Client: The target is the oxidative damage protection protein from Acidiferrobacter.

Target sequence: MVQCRVLKRSAPGLERPPYPGELGQRIYDEVSQEAWRQWLDQLSVLMNDHHLNTADPDSQNDIEAMMRAFLFEGRPPVVKAAGGKK

Starting minibinder: SKDEEFVNAVKEIKEIYDKMPKDSELAKNVGKLVKEVLKLMKKVKIKGVDEELLNYLLRFLKAIKSGKMSNNEILMDLILALIMILKYLRSLQ

Predicted complex (target, then binder):
């Protein structure tokens, strides 16, 4: 059980850190299984809808920023247009 | 060694991906990441691998082999793992 920042209640925690490093440890400590699944569902939708190129370092940084925003700031992830083009 | 374990973990990730359906945008993204990882693996010397990264990869592979992850969960986790592998490999260039 963890005090889930996303659900704002106690909920079953993850069995292991789901991401490496300091960020992964924060997620393990502060994010429930359900909230992590919600994040992965959101990222899947964004990748499908916006054709993100995950091999691009800028897109990788954007994904981490969206992860932090969703899990710790309570905001739905928003795709930043790479390069700001329409 | 940790460096050899890392190389083997990446090879296992590639083998898992090779056996998965390739029809989705998620699978196409994983394929792009795998291709970039393999290119860098040939160009850099794996040296001083981050223990936290290696432990994460080993736990992830164990979870996949348990059969408890759906294909979509595997693809999403592969994307995140491969991104972290690429960040490490790029730091070696």
């Amino acid at each position: 059980m963890v005090q889930c920042r996303v659900l704002k209640r106690s909920a079953p925690g993850l069995e292991r850190p789901p991401y490496p490093g300091e960020l992964g440890q924060r997620i393990y400590d502060e994010v429930s299984q359900e909230a992590w699944r919600q994040w992965l569902d959101q990222l899947s939708v964004l990748m499908n809808d916006h054709h993100l190129n995950t091999a691009d370092p800028d897109s990788q940084n954007d994904i981490e920023a969206m992860m932090r925003a969703f899990l710790f700031e309570g905001r739905p992830p928003v795709v930043k247009a790479a390069g700001g083009k329409k | 060694s940790k460096d050899e374990e890392f190389v083997n973990a990446v090879k296992e990730i590639k083998e898992i991906y090779d056996k998965m359906p390739k029809d989705s945008e998620l699978a196409k993204n994983v394929g792009k990441l795998v291709k970039e990882v393999l290119k860098l693996m040939k160009k850099v010397k794996i040296k001083g691998v981050d223990e936290e990264l290696l432990n994460y990869l080993l736990r992830f592979l164990k979870a996949i082999k348990s059969g408890k992850m759906s294909n979509n969960e595997i693809l999403m986790d592969l994307i995140l793992a491969l991104i972290m592998i690429l960040k490490y490999l790029r730091s070696l260039q």

Consultant: However plausible they look, the structures and binding effects described here are all predicted rather than measured.

Client: How does the binder fare with K32->T/E52->H?

Consultant: It scores level with the starting design, which remains the incumbent. On binder helix 2, K32 grazes the target's N53, and threonine only brushes N53 and A55. On helix 3, histidine gives up E52's faint contact with the target's P20 and G21.

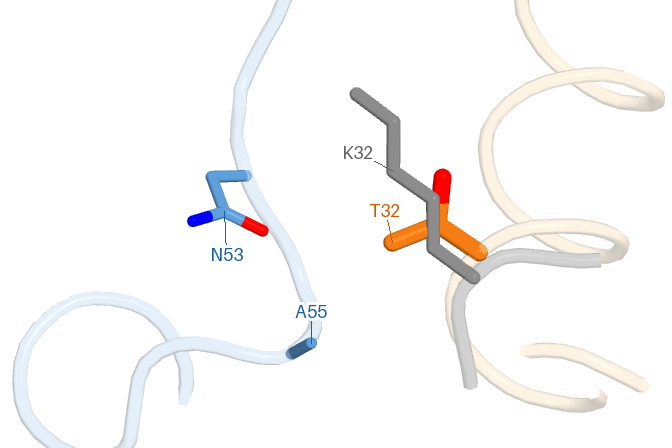
K32->T near target N53 and A55, with the old side chain gray, the new one orange and target residues blue. In every panel, a dashed line is a polar contact in that particular model; a bond that most other predictions lack is treated as absent in the text.

Client: What about L80->F, on helix 4?

Consultant: The prediction is a tie. Leucine rests against the target's Y19 and W36, and phenylalanine also reaches L40. Contacts lapse elsewhere, including the hydrogen bond from binder R90 to target Q60, which may offset what the larger ring adds.

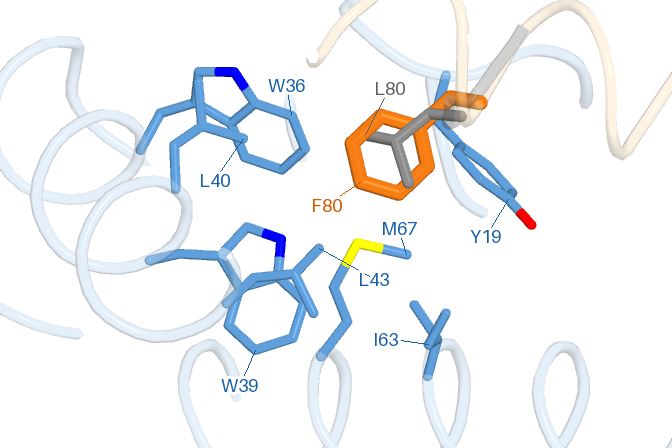
L80->F among target residues including Y19, W36 and L40.

Client: And E36->Y/E52->F, on helices 2 and 3?

Consultant: This variant comes out even with the incumbent. Y36 settles against target A55, and F52 against target P17, Y19 and P20. However, binder L53 and Y56 lose contacts with that same loop, so F52 seems mostly to replace packing that was already there.

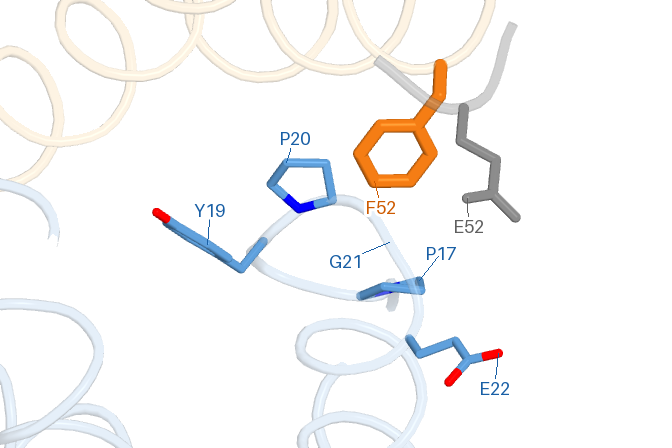
E52->F beside target P17, Y19, P20 and G21.

Client: What happens with L33->Q/F60->M?

Consultant: It scores above the incumbent, and both changes are carried forward. On helix 2, L33 lies against the target's T54 and A55. Glutamine keeps that contact and adds hydrogen bonds to T54's backbone and side chain, which leucine's side chain cannot make. On helix 3, neither F60 nor M60 has a steady target contact here. The new bonds are a plausible cause, but the pair shares the credit.

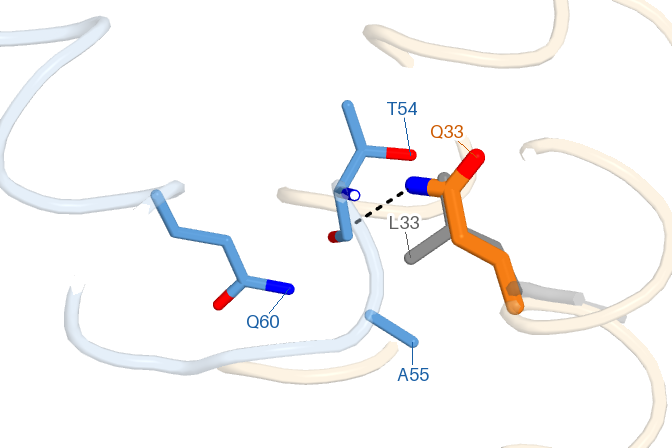
L33->Q with target T54, A55 and Q60.

Client: How about N72->F, on helix 4?

Consultant: It comes out ahead in the prediction and becomes the incumbent. Asparagine has no lasting contact with the target, whereas phenylalanine lies across R37, L40 and S44 on a target helix. The broad ring probably buries the leucine and the hydrocarbon part of the arginine, outweighing contacts lost by binder E25 and R59.

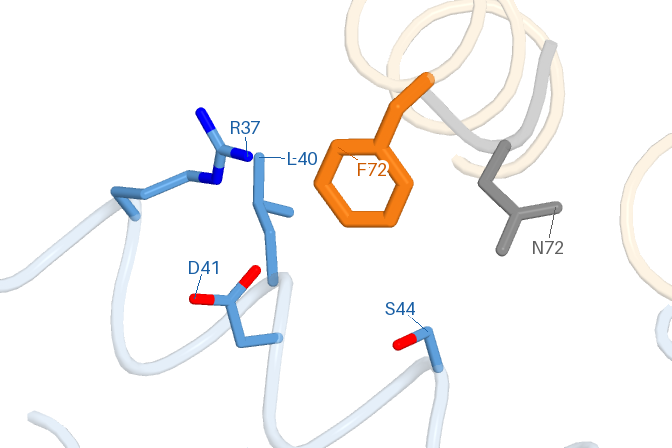
N72->F facing target R37, L40, D41 and S44.

Client: What does E52->D do?

Consultant: It scores about the same as the incumbent. Glutamate skims the target's P20 and G21, while the shorter aspartate sits against G21. The charge is unchanged, and the small shift appears to matter little.

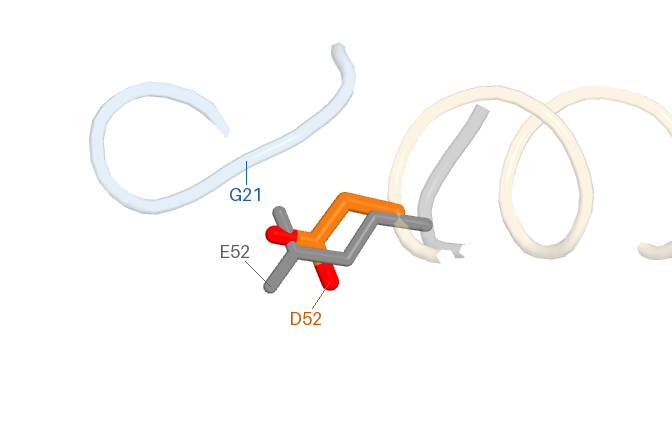
E52->D next to target G21.

Client: And E25->Q, on helix 2?

Consultant: That comes out neither ahead nor behind. Glutamate leans on the target's N48, and glutamine only grazes it, suggesting that neither this contact nor the negative charge contributes much.

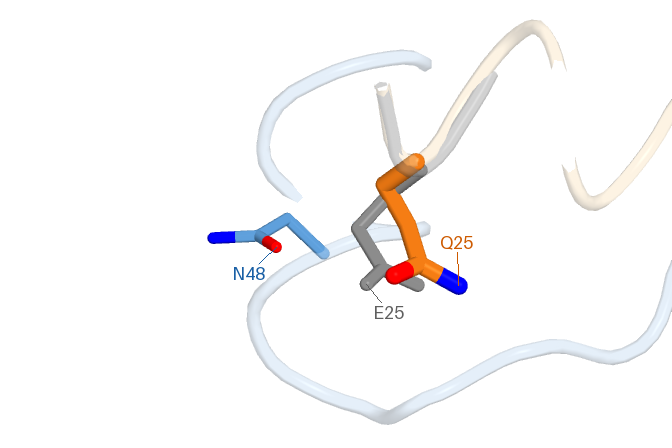
E25->Q next to target N48.

Client: Where does L53->V/L86->H land?

Consultant: It scores below the incumbent. On helix 3, valine loses L53's light touch on target P20. On helix 4, histidine keeps L86's contact with target A55 and adds a hydrogen bond to Q60. These contacts don't readily explain the drop, and either change could be responsible.

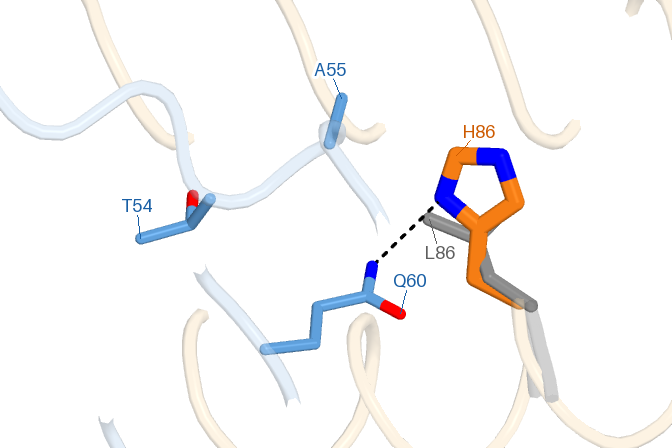
L86->H with target T54, A55 and Q60.

Client: What about E36->L/Y56->L?

Consultant: The pair comes out behind in the prediction. Binder position 36 only brushes target A55 with either side chain. On helix 3, Y56 spans the target's P18, Y19 and P20, but leucine misses P18. Aromatic rings stack well against proline, so losing the ring is the likelier cost, though it isn't tested alone.

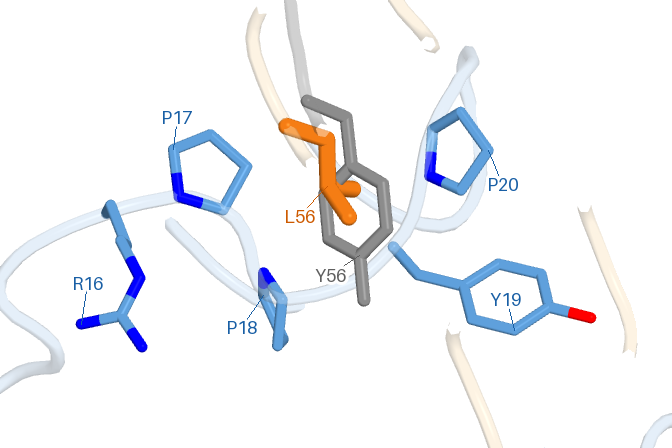
Y56->L along the target loop from R16 to P20.

Client: How does N29->S/M76->V compare?

Consultant: It scores far below the incumbent. On helix 2, serine preserves N29's hydrogen bonds to the target's L52 and T54 but loses its snug fit against M47 and T54. On helix 4, M76 reaches target L40 and L43, while valine reaches only L40. Both replacements are shorter, and either may leave a gap in the interface.

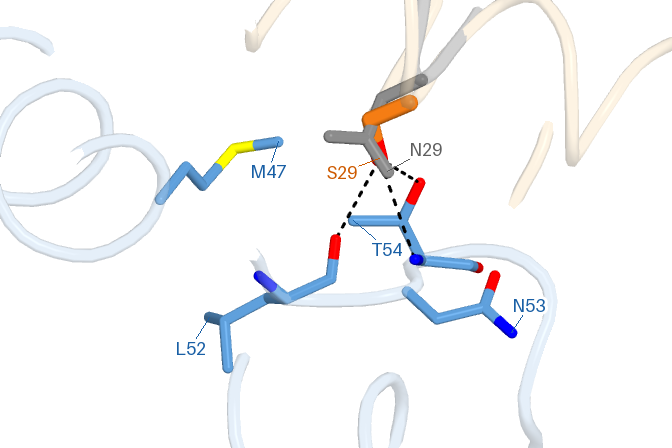
N29->S with target M47, L52, N53 and T54.

Client: And F72->I?

Consultant: That variant comes out far behind. Isoleucine holds none of the ring's contacts with target R37, L40 and S44. Being hydrophobic is apparently not enough here, since a compact, branched side chain lacks phenylalanine's reach and flat face.

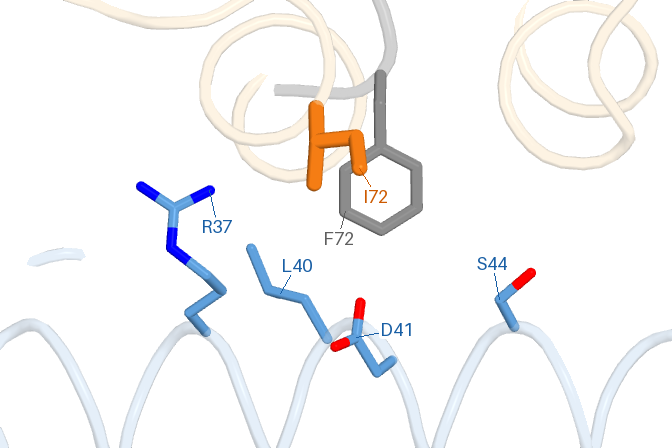
F72->I facing target R37, L40, D41 and S44.

Client: What comes of M84->A, on helix 4?

Consultant: It scores far above the incumbent and takes its place. Methionine presses against the target's Y19 and P20, and alanine keeps only P20. Meanwhile binder E52 and L53 close in on P20, and E52 hydrogen-bonds to the backbone of target G21, although binder L86 leaves target A55. A reasonable inference is that methionine's bulk keeps the proline-rich loop from seating against helix 3.

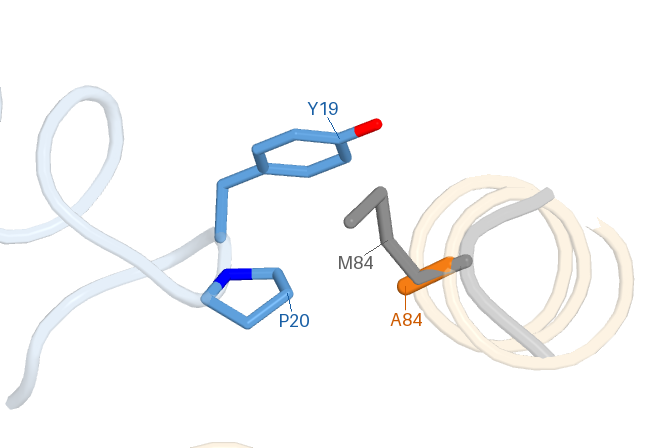
M84->A beside target Y19 and P20.

Client: How about M60->Y?

Consultant: The prediction puts it far behind. In the incumbent, M60 now lies against the target's R16, which tyrosine hardly meets. Binder E52 also loses its hold on target P20 and G21. The rigid ring may disturb the fit of this loop where flexible methionine can adapt.

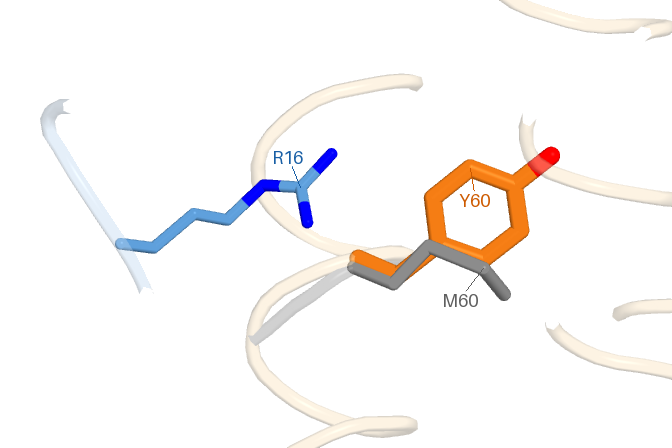
M60->Y near target R16.

Client: What does E25->I/E52->D give?

Consultant: It scores on a par with the incumbent. Isoleucine contacts target N48 as glutamate does. Aspartate keeps the hydrogen bond to the backbone of target G21 but lets go of P20. Both binder positions again look tolerant.

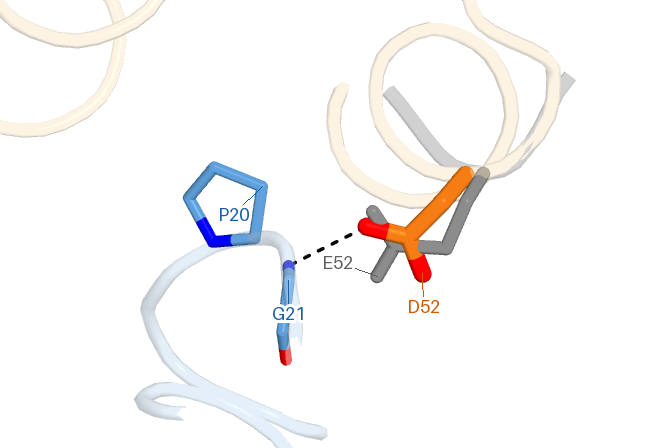
E52->D beside target P20 and G21.

Client: And I83->Q/R90->F, both on helix 4?

Consultant: This one scores far below the incumbent. Glutamine retains I83's contacts with target Q60 and I63 and adds hydrogen bonds to the backbone at T54 and Q60. Phenylalanine stays against target P57 but forfeits R90's hydrogen bonds to A55 and Q60. Binder N29 and Q33 also lose their bonds to the T54 backbone. Q83 may be disrupting an existing network, though its effect can't be separated from that of F90.

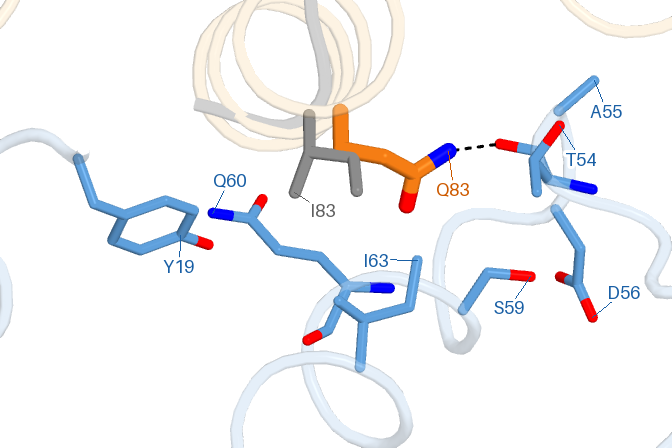
I83->Q among target residues including T54, Q60 and I63.

Client: What about V37->A, on helix 2?

Consultant: The variant comes out level. Neither side chain makes sustained contact with the target, and the small shifts around binder E52 and M76 have no evident net effect.

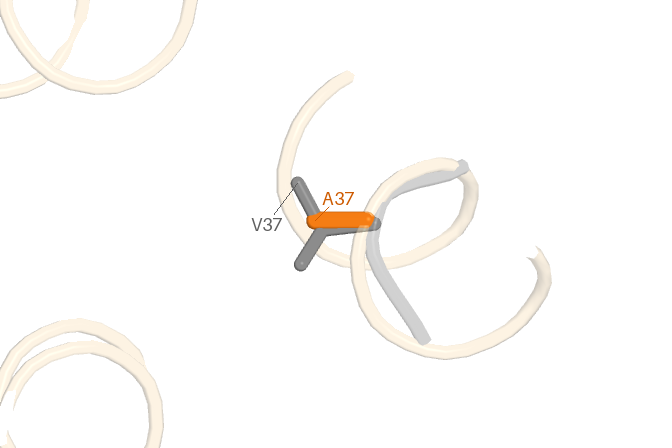
V37->A, with no target residue close enough to be drawn.

Client: How does K87->R fare, on helix 4?

Consultant: It ties with the incumbent, so lysine stays. Both form a salt bridge with the target's E64. Arginine adds hydrogen bonds to target Y19, N61 and the Q60 backbone without a predicted gain, perhaps because they merely replace bonds to water.

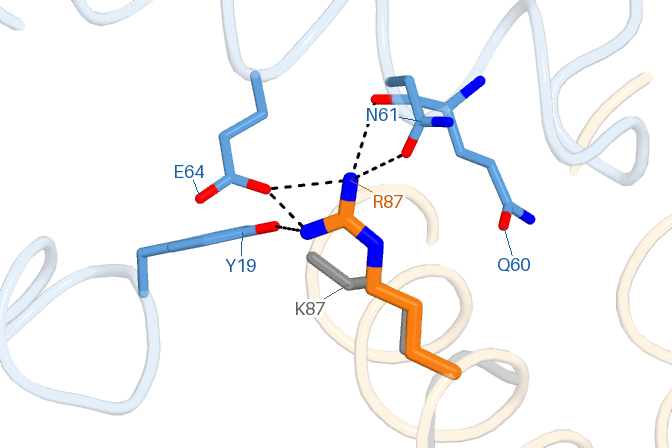
K87->R with target Y19, Q60, N61 and E64.

Client: And N29->Q/R90->Y?

Consultant: It comes out behind in the prediction. Q29 still hydrogen-bonds to target L52 and T54 but loses contact with M47. Y90 keeps arginine's contacts with target A55 and P57 but drops the bond to Q60. Binder E52 also slips off target P20 and G21. Either change could account for the result.

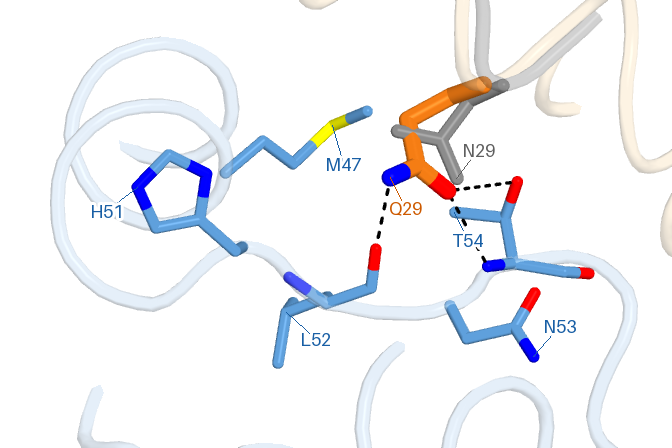
N29->Q among target residues including M47, L52 and T54.

Client: What happens with E36->Y/F72->L?

Consultant: It scores below the incumbent. Tyrosine, like glutamate, only skims target A55. Leucine loses the ring's contacts with target R37, L40 and S44, and the salt bridge from binder E73 to R37 goes too. Given the isoleucine result, losing F72 is the probable cause.

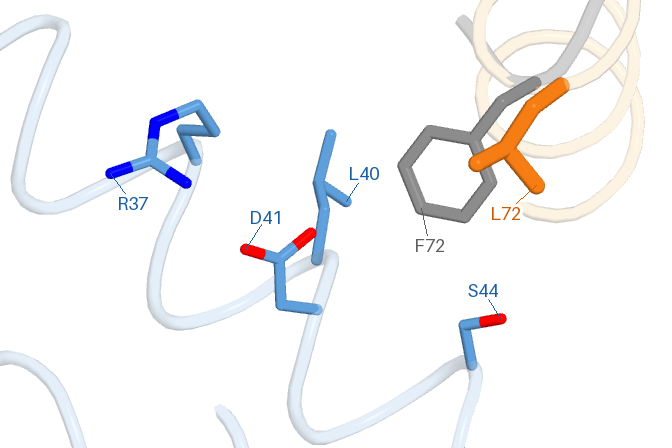
F72->L facing target R37, L40, D41 and S44.

Client: Which design is best overall?

Consultant: The incumbent carrying L33->Q/F60->M/N72->F/M84->A. It scores far above the start, and its interface is predicted with confidence.

Final sequence: SKDEEFVNAVKEIKEIYDKMPKDSELAKNVGKQVKEVLKLMKKVKIKGVDEELLNYLLRMLKAIKSGKMSNFEILMDLILALIAILKYLRSLQ

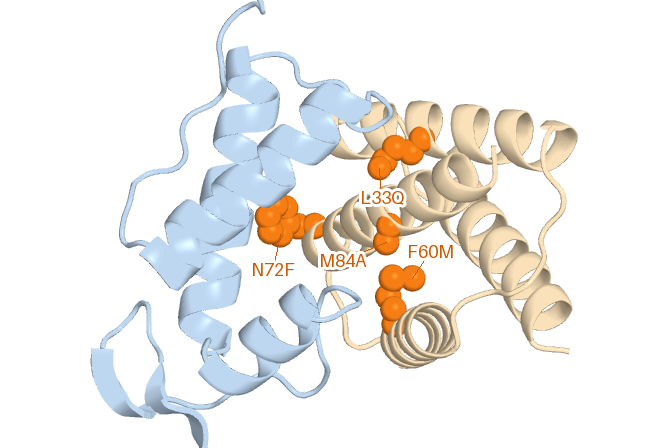
The final complex, with the target pale blue, the binder pale orange and side chains that differ from the start as orange spheres.

Client: So what does this target want from a binder?

Consultant: Against the target helix bearing R37, L40 and S44, the predictions favor phenylalanine at binder position 72, with the long M76 alongside. At the target loop from R16 to G21, they favor a small alanine at 84 and methionine over tyrosine at 60, while binder Y56 covers P18 through P20. Single changes support the choices at 60, 72 and 84.

Around the target's T54, A55 and Q60, they favor hydrogen bonding from binder N29, Q33 and R90, next to nonpolar I83 and L86. Those preferences, like the ones at 56 and 76, rest on paired changes and are less certain. Either lysine or arginine at binder 87 pairs with target E64, and binder positions 25, 32, 37 and 52 tolerate the substitutions tried.

The predictions argue against branched aliphatic side chains at 72, methionine's bulk at 84, shortening 29 and 76 together, and adding hydrogen bonds at the expense of those already made with the target's T54.